The target is protein THEM6 from Colubroidea snakes, and the sequence used may cover only one domain. The binding site is a largely helical surface that mixes hydrophobic and charged side chains, bordered by a strand.

Target sequence: MPFTYLYARWLLPSLSDPLQEQQFRSWVLPSDLDLLVHMNNARYPREADMARCEHMVRCGLFQAIRALGGHTMLSASCCRFRRSLHLFERFTIRTRIRGWDHRAFFLEQRFVSARDGFVCAVLLVRQHVTGTTPGTAVEQVCRRKVESPALSEEIQHWLRYNEASSQNLRMESDVQEKSKAP

Starting binder, a 63-residue minibinder: SDEEFREVRRAARAGDIRELASLYARFARRVARKRSSGESPTDEDEILLVAARRALMDAMENN

Backbone model:
Amino acid sequence: MPFTYLYARWLLPSLSDPLQEQQFRSWVLPSDLDLLVHMNNARYPREADMARCEHMVRCGLFQAIRALGGHTMLSASCCRFRRSLHLFERFTIRTRIRGWDHRAFFLEQRFVSARDGFVCAVLLVRQHVTGTTPGTAVEQVCRRKVESPALSEEIQHWLRYNEASSQNLRMESDVQEKSKAP
Amino acid sequence: SDEEFREVRRAARAGDIRELASLYARFARRVARKRSSGESPTDEDEILLVAARRALMDAMENN
Repeated sequence: MPFTYLYARWLLPSLSDPLQEQQFRSWVLPSDLDLLVHMNNARYPREADMARCEHMVRCGLFQAIRALGGHTMLSASCCRFRRSLHLFERFTIRTRIRGWDHRAFFLEQRFVSARDGFVCAVLLVRQHVTGTTPGTAVEQVCRRKVESPALSEEIQHWLRYNEASSQNLRMESDVQEKSKAP
Repeated sequence: SDEEFREVRRAARAGDIRELASLYARFARRVARKRSSGESPTDEDEILLVAARRALMDAMENN
């Protein structure tokens, strides 16, 4: 294991179960505001990215994927905004791996107000894995095979939307290539 | 680098909010600069950023 990953274990508390919910604390800063004195919608994905990175490092999945010669990247997300977060409001991002397939992890991230516990925003995230598979990385961390949890209905609907969108884009590309052929 | 991890650890143990804020800003600027130039942050860049941020938040909550 590289020295970088050893230092991460010194600085970040371990999370032994990658399926365990992780809480990531944050608060709205002046630089995050728009003209309406609430958190800019562009900040939500940035904070969520950091929360996922901490989760993956703490549970060992980041290290396992790198050791297997792999990488991860965000390939899709959607955000539902339910209530604004305001200046200096403290909140947590509750991150949970909801499952995986042969190519990606599916995570849910809830932005929860520390003031009253309201879930202000919810992200669904598809974290794509290359060079290895999610199941292989989880097996390495857990030192046994672990089956993906069953995906909830809402995630299945979202994935069907993603698949349909991808199919439409492939069909558009095929039509354009045929129109350019001699 | 190794030294940057030690800086974070030292500042975190001391509860030094000023130094943690400075470290967090340094790592955040580095990641932002790489992304704007089309480079990918290294594993080290990402871990330093996340660790410094957590240490800063912990220190601020204990104040």

All structures and outcomes below are computed predictions, and none has been tested experimentally.

The starting binder lays its third helix across the site, while its first helix meets target Thr4, Tyr7, Trp10 and Leu11. Each step alters the best binder so far, called the parent sequence, and is compared with it.

## Step 1: binder positions 44 and 47

On changing glutamate 44 to tyrosine and isoleucine 47 to methionine, predicted affinity decreases. In the parent, Glu44 rests against target Thr4, and Ile47 against target Tyr5, Ala8 and Phe62. The variant cannot be placed reliably on the target, so its contacts are unknown and neither change can be singled out. Both are discarded.

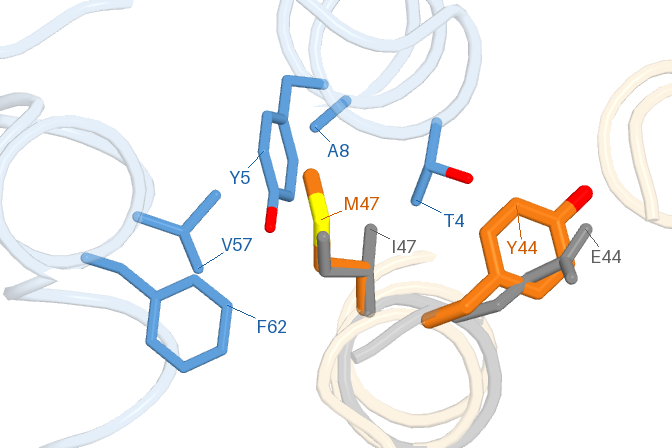
Glutamate 44 to tyrosine and isoleucine 47 to methionine, overlaid on the parent pose near target Thr4, Tyr5 and Phe62, with old side chains gray, new ones orange and target residues blue. Only one of the repeated predictions is pictured each time, with dashes for its possible hydrogen bonds; the description keeps to bonds found in a majority of the models.

## Step 2: binder position 55

With alanine 55 changed to glutamine, the binder is predicted to bind better. Ala55, in the third helix, has no stable contact. Glutamine reaches target Leu11, lying against it and hydrogen bonding to its backbone. That bond, which a methyl side chain cannot make, probably outweighs the contacts lost by binder Arg9 and Val50. Gln55 enters the parent sequence.

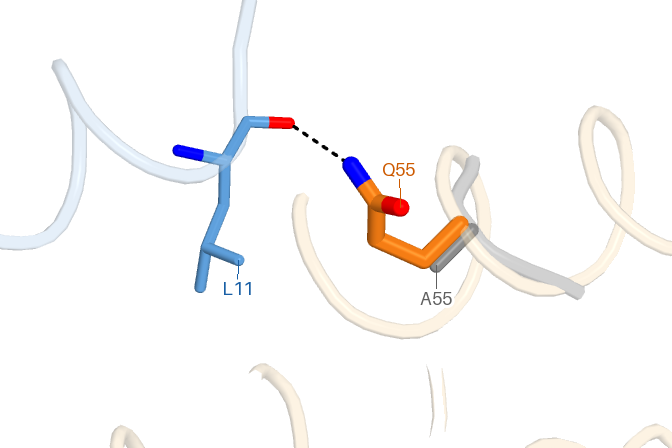
Alanine 55 to glutamine, beside target Leu11.

## Step 3: binder positions 55, 58 and 61

Changing glutamine 55 to glutamate, aspartate 58 to alanine and glutamate 61 to valine reduces predicted affinity. Glutamate lacks the amide that can donate a hydrogen bond to the backbone of target Leu11, and the other changes remove the acids paired with target Arg25. The binder adopts a different pose, in which Ala58 only grazes target Arg46 and the other new residues find no lasting partner. Any of these losses could be responsible, and the parent is retained.

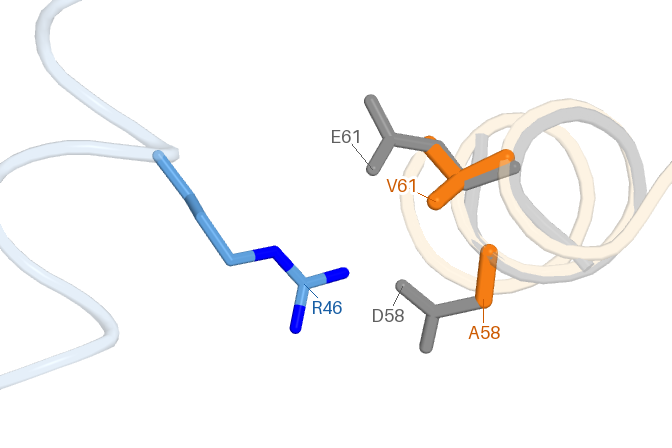
Aspartate 58 to alanine and glutamate 61 to valine, with target Arg46 drawn and the parent overlaid on the new pose.

## Step 4: binder position 50

Consider valine 50 to glycine, which is expected to worsen binding greatly. Val50 sits midway along the third helix, against target Met50 and Cys53, and without it no reliable pose emerges. Glycine probably both leaves a cavity and loosens the helix. Valine stays.

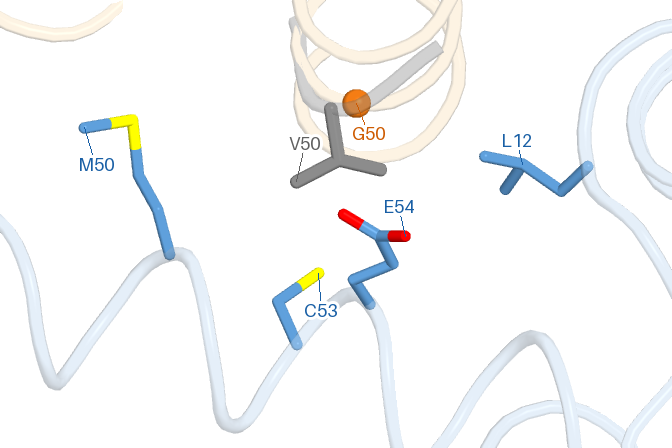
Valine 50 to glycine, overlaid on the parent pose near target Leu12, Met50, Cys53 and Glu54.

## Step 5: binder position 47

Isoleucine 47 to methionine, now alone, weakens predicted binding. Isoleucine fits among target Thr4, Tyr5, Ala8 and Phe62, whereas methionine meets target Trp27 and Phe88 in a shifted pose. Binder Asp43 also loses its hydrogen bond to target Tyr5. Both side chains are hydrophobic, so the branched shape of isoleucine seems to matter, and it is retained.

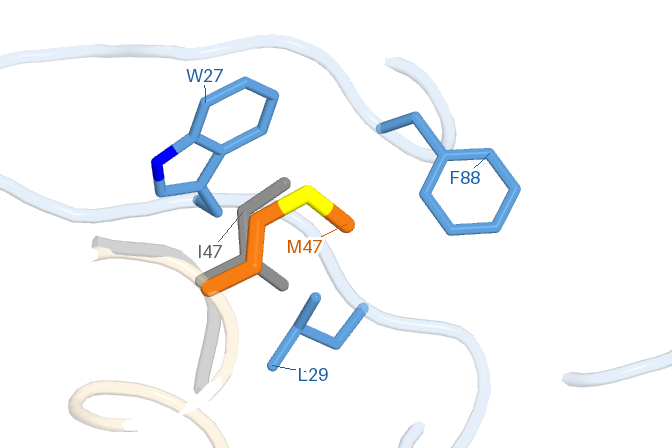
Isoleucine 47 to methionine near target Trp27, Leu29 and Phe88, with the parent overlaid on the new pose.

## Step 6: binder positions 43, 53 and 54

After changing aspartate 43 to proline, arginine 53 to histidine and arginine 54 to tyrosine, predicted affinity falls. Pro43 still touches target Phe62 but gives up the polar links to Tyr5 and Arg66. His53 keeps a hydrogen bond to the backbone of target Arg25, losing the bond to Ser26 and the salt bridge to Glu47. Tyr54 replaces the salt bridge to target Glu54 with a hydrogen bond. Reduced charge pairing may explain the result, although the changes are not separated. None is kept.

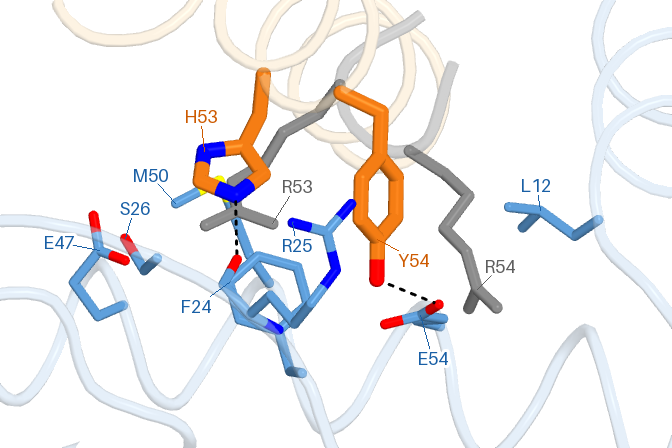
Arginine 53 to histidine and arginine 54 to tyrosine, near target Phe24, Ser26, Glu47 and Glu54.

## Step 7: binder positions 9, 50 and 54

With arginine 9 changed to aspartate, valine 50 to leucine and arginine 54 to tyrosine, the binder is expected to bind far worse. In the parent, these residues meet target Trp10, Met50 and Glu54, respectively. The variant has no dependable pose. Because the Tyr54 variant in step 6 still docks, the other changes or the combination are likelier causes. All are rejected.

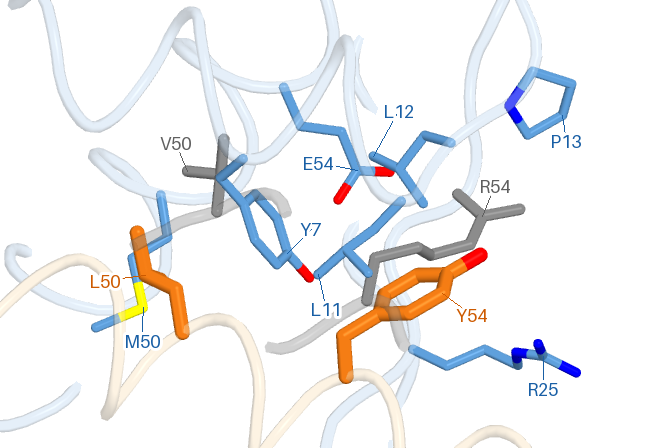
Valine 50 to leucine and arginine 54 to tyrosine, near target Leu12, Pro13, Met50 and Glu54.

## Step 8: binder positions 44 and 50

Changing glutamate 44 to serine and valine 50 to tryptophan sharply reduces predicted affinity. No credible pose is found. Glu44 only brushes target Thr4, which suggests, without proving, that the larger problem is an indole ring crowding the space valine occupies beside target Met50 and Cys53. The parent stands.

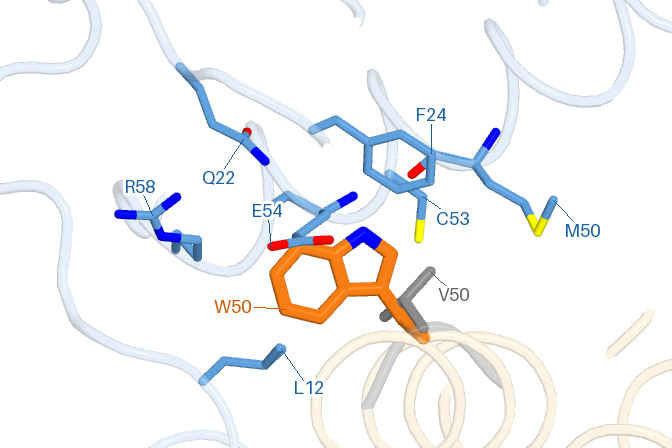
Valine 50 to tryptophan, overlaid on the parent pose near target Leu12, Phe24, Met50 and Cys53.

## Step 9: binder positions 5, 9 and 58

Consider phenylalanine 5 to glutamine, arginine 9 to phenylalanine and aspartate 58 to tyrosine, which together are predicted to make binding much worse. They replace the first-helix residues lying against target Tyr7 and Trp10 and remove an acid paired with target Arg25. The variant's placement is too uncertain to show which loss matters, and it is set aside.

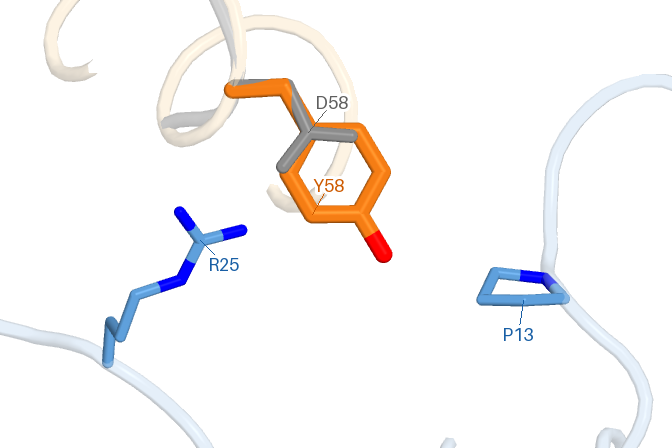
Aspartate 58 to tyrosine, overlaid on the parent pose near target Pro13 and Arg25.

## Step 10: binder positions 32 and 40

Alanine 32 to aspartate with serine 40 to isoleucine strengthens predicted binding. Neither original residue engages the target steadily. Asp32, in the second helix, forms a salt bridge with target Arg46, while Ile40, in the following loop, remains free. Binder Ile47 also gains contact with target Val57, though some contacts near the target's strand lapse. The charge pair is a plausible cause but is not tested alone. Both changes are carried forward.

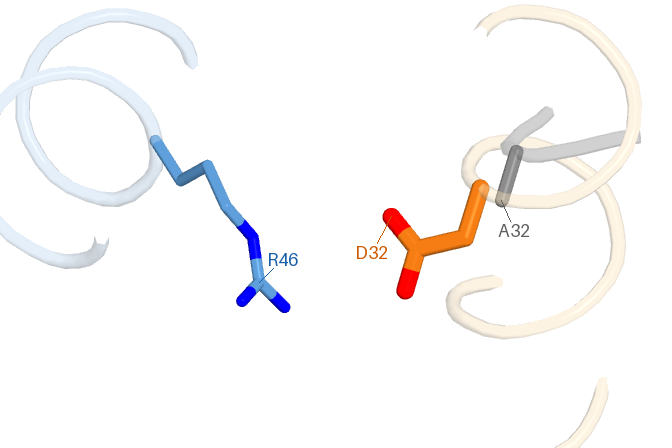
Alanine 32 to aspartate, beside target Arg46.

## Step 11: binder position 49

Following leucine 49 to tryptophan, predicted affinity decreases. Both side chains lie against target Met50. Binder Tyr24, Glu46 and Arg53 gain contacts, while Ile47 loses target Val57. The larger ring may displace neighboring packing in this parent, but the contacts give no clear explanation. The change is not adopted.

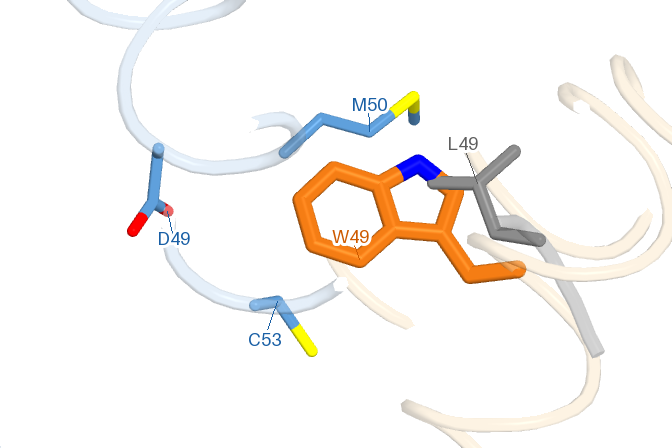
Leucine 49 to tryptophan, near target Asp49, Met50 and Cys53.

## Step 12: binder positions 7 and 60

With glutamate 7 changed to glutamine and methionine 60 to isoleucine, the binder is expected to bind about equally well. Position 7 stays clear of the target, and Ile60 rests on target Trp27 as methionine does. Either hydrophobic side chain apparently serves at this edge. The parent sequence is unchanged.

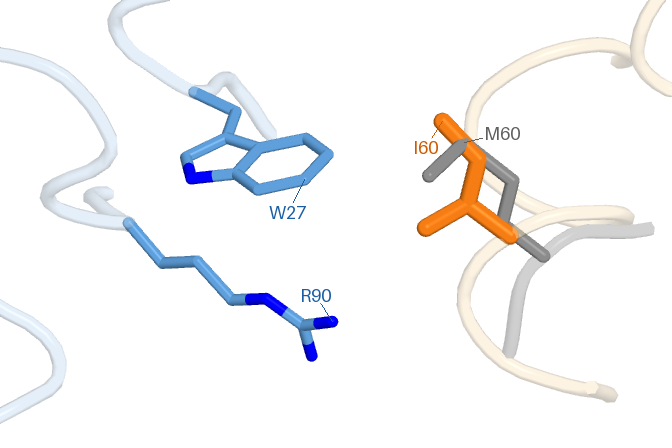
Methionine 60 to isoleucine, near target Trp27 and Arg90.

## Step 13: binder position 24

The tyrosine 24 to phenylalanine substitution reduces predicted affinity. This second-helix residue goes from skimming target Met50 to packing against it, and binder Arg53 gains the same partner. These contacts do not account for the decline, which may reflect an unseen role for the hydroxyl group. Tyrosine remains.

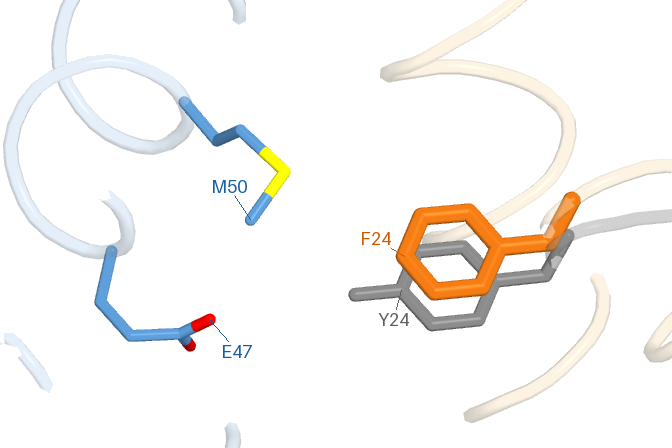
Tyrosine 24 to phenylalanine, near target Glu47 and Met50.

## Step 14: binder position 46

Consider glutamate 46 to leucine, which is predicted to worsen binding. Both residues, early in the third helix, make only glancing contact with target Cys53. Leucine thus removes a charge without finding a hydrophobic partner, though the contacts leave the cause unresolved. It is discarded.

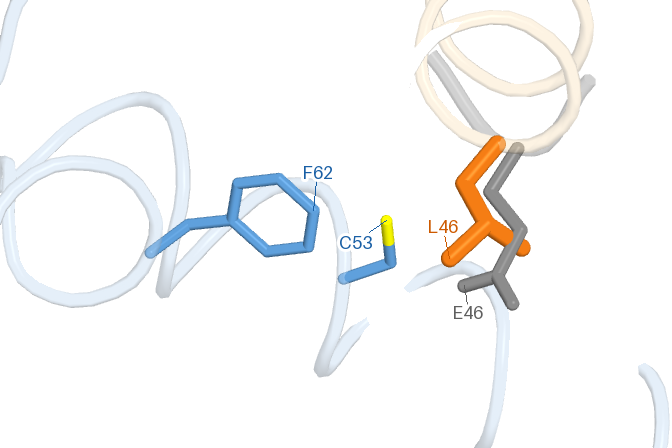
Glutamate 46 to leucine, near target Cys53 and Phe62.

## Step 15: binder position 57

Methionine 57 to glutamine weakens predicted binding. Glutamine keeps methionine's contacts with target Arg25 and Trp27 and adds Ser26. However, binder Arg53 loses its hydrogen bond to the Arg25 backbone, and Val50 loses target Met50. A polar amide may suit this surface less well and unsettle its neighbors. Methionine is retained.

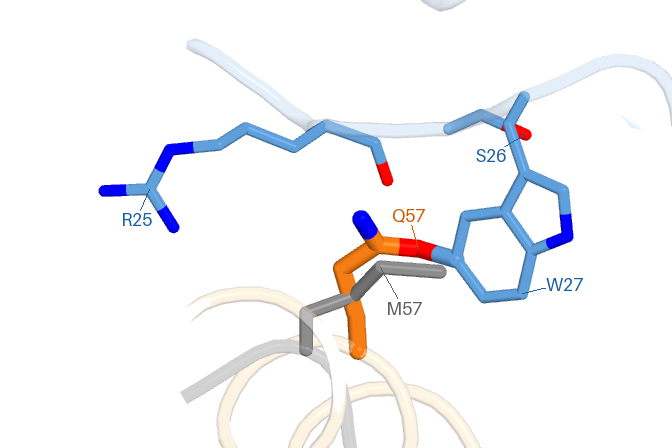
Methionine 57 to glutamine, beside target Arg25, Ser26 and Trp27.

## Step 16: binder positions 28, 46 and 49

On changing alanine 28 to serine, glutamate 46 to isoleucine and leucine 49 to tryptophan, predicted affinity increases. Ser28, like alanine, has no stable target contact. Ile46 reaches target Phe62, unlike the leucine of step 14, and Trp49 stays on target Met50. The binder's loop also engages, with Ile40 against target His71 and the Pro41 backbone hydrogen bonded to target Arg66, although Val50 and Gln55 lose some packing.

Since Trp49 alone is unfavorable, the gain presumably depends on one or both accompanying changes. All three enter the parent sequence.

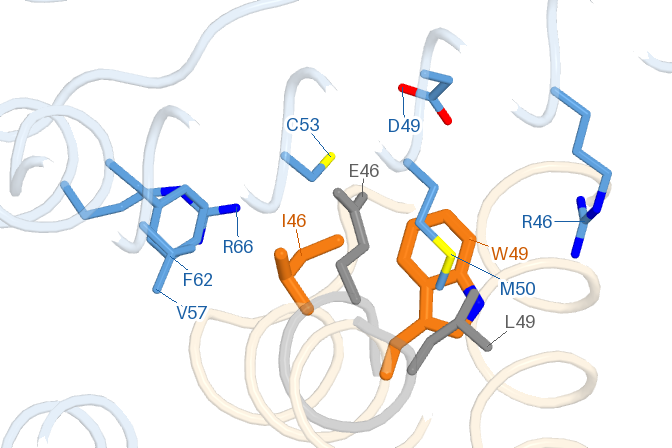
Glutamate 46 to isoleucine and leucine 49 to tryptophan, near target Met50, Cys53, Val57 and Phe62.

## Step 17: binder positions 41 and 47

With proline 41 changed to valine and isoleucine 47 to valine, the binder is predicted to bind worse. Val41 loses the backbone bond to target Arg66, and neighboring Ile40 leaves target His71. The shorter Val47 keeps target Thr4 and Ala8 but no longer reaches Tyr5, Val57 or Phe62. A looser loop and an underfilled pocket could each contribute. Neither change is kept.

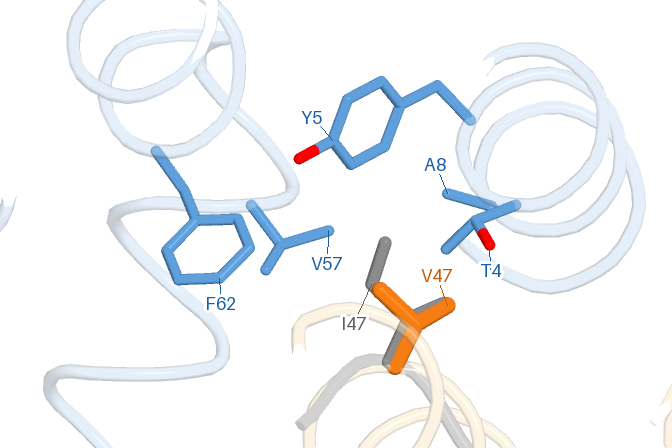
Isoleucine 47 to valine, among target Thr4, Tyr5, Ala8, Val57 and Phe62.

## Step 18: binder position 43

The aspartate 43 to serine substitution enhances predicted affinity. Serine, at the start of the third helix, keeps contact with target Phe62 but gives up the hydrogen bond to Tyr5 and the salt bridge to Arg66. Meanwhile, binder Val50 regains target Met50. A small, uncharged, polar residue may let the helix settle better, although the contacts only partly explain the gain. Ser43 is kept.

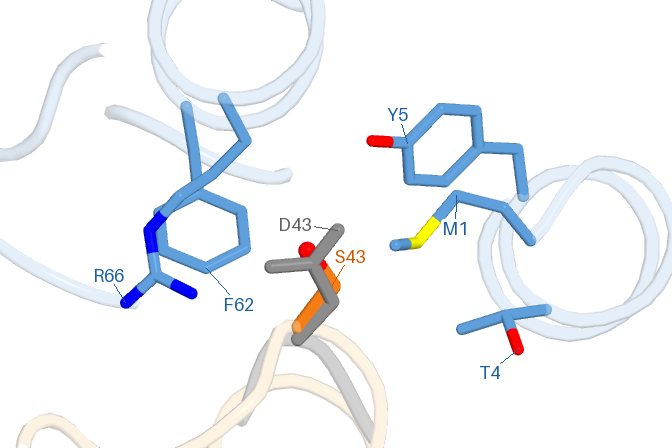
Aspartate 43 to serine, near target Tyr5, Phe62 and Arg66.

## The resulting design

The best design comes from step 18 and carries Ser28, Asp32, Ile40, Ser43, Ile46, Trp49 and Gln55. It is predicted to bind far better than the starting binder, and its interface is modelled with confidence.

Final sequence: SDEEFREVRRAARAGDIRELASLYARFSRRVDRKRSSGEIPTSEDIILWVAARRQLMDAMENN

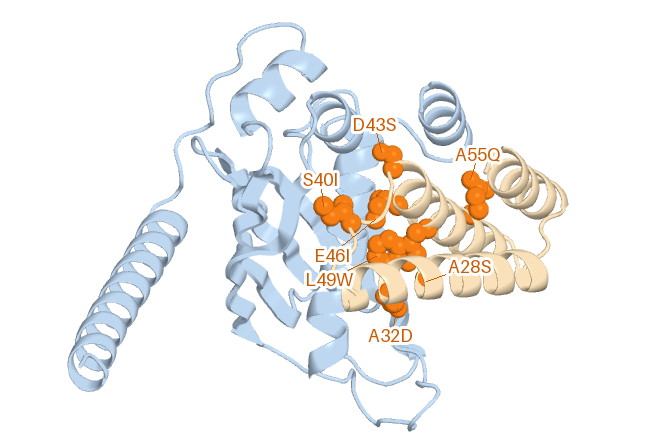
The whole final complex, with the target pale blue, the binder pale orange and side chains that differ from the start as orange spheres.

The predictions favor a closely fitted hydrophobic center on the binder's third helix. Ile47 fills the pocket bounded by target Tyr5, Ala8, Val57 and Phe62, and Val50 sits against target Met50 and Cys53. Every variant replacing either fares worse, with single changes supporting this for Met47 and Gly50. Met57 is preferred to glutamine, whereas position 60 appears to accept either methionine or isoleucine against target Trp27.

Around this center, the predictions favor complementary polar groups: binder Gln55 for the target's Leu11 backbone, Asp32 for its Arg46, Arg53 for Glu47, Arg54 for Glu54, and Asp58 and Glu61 for Arg25. Only Gln55 is supported by an isolated change. Evidence for keeping binder Phe5, Arg9 and Pro41 likewise comes from combined changes.

The predictions argue against adding hydrophobic character indiscriminately, since binder Phe24, Leu46 and Trp49 each fare worse alone, and Trp49 is favored only alongside Ser28 and Ile46. Nor do they reward every salt bridge: beside target Phe62, they favor a small, neutral serine over aspartate at binder position 43.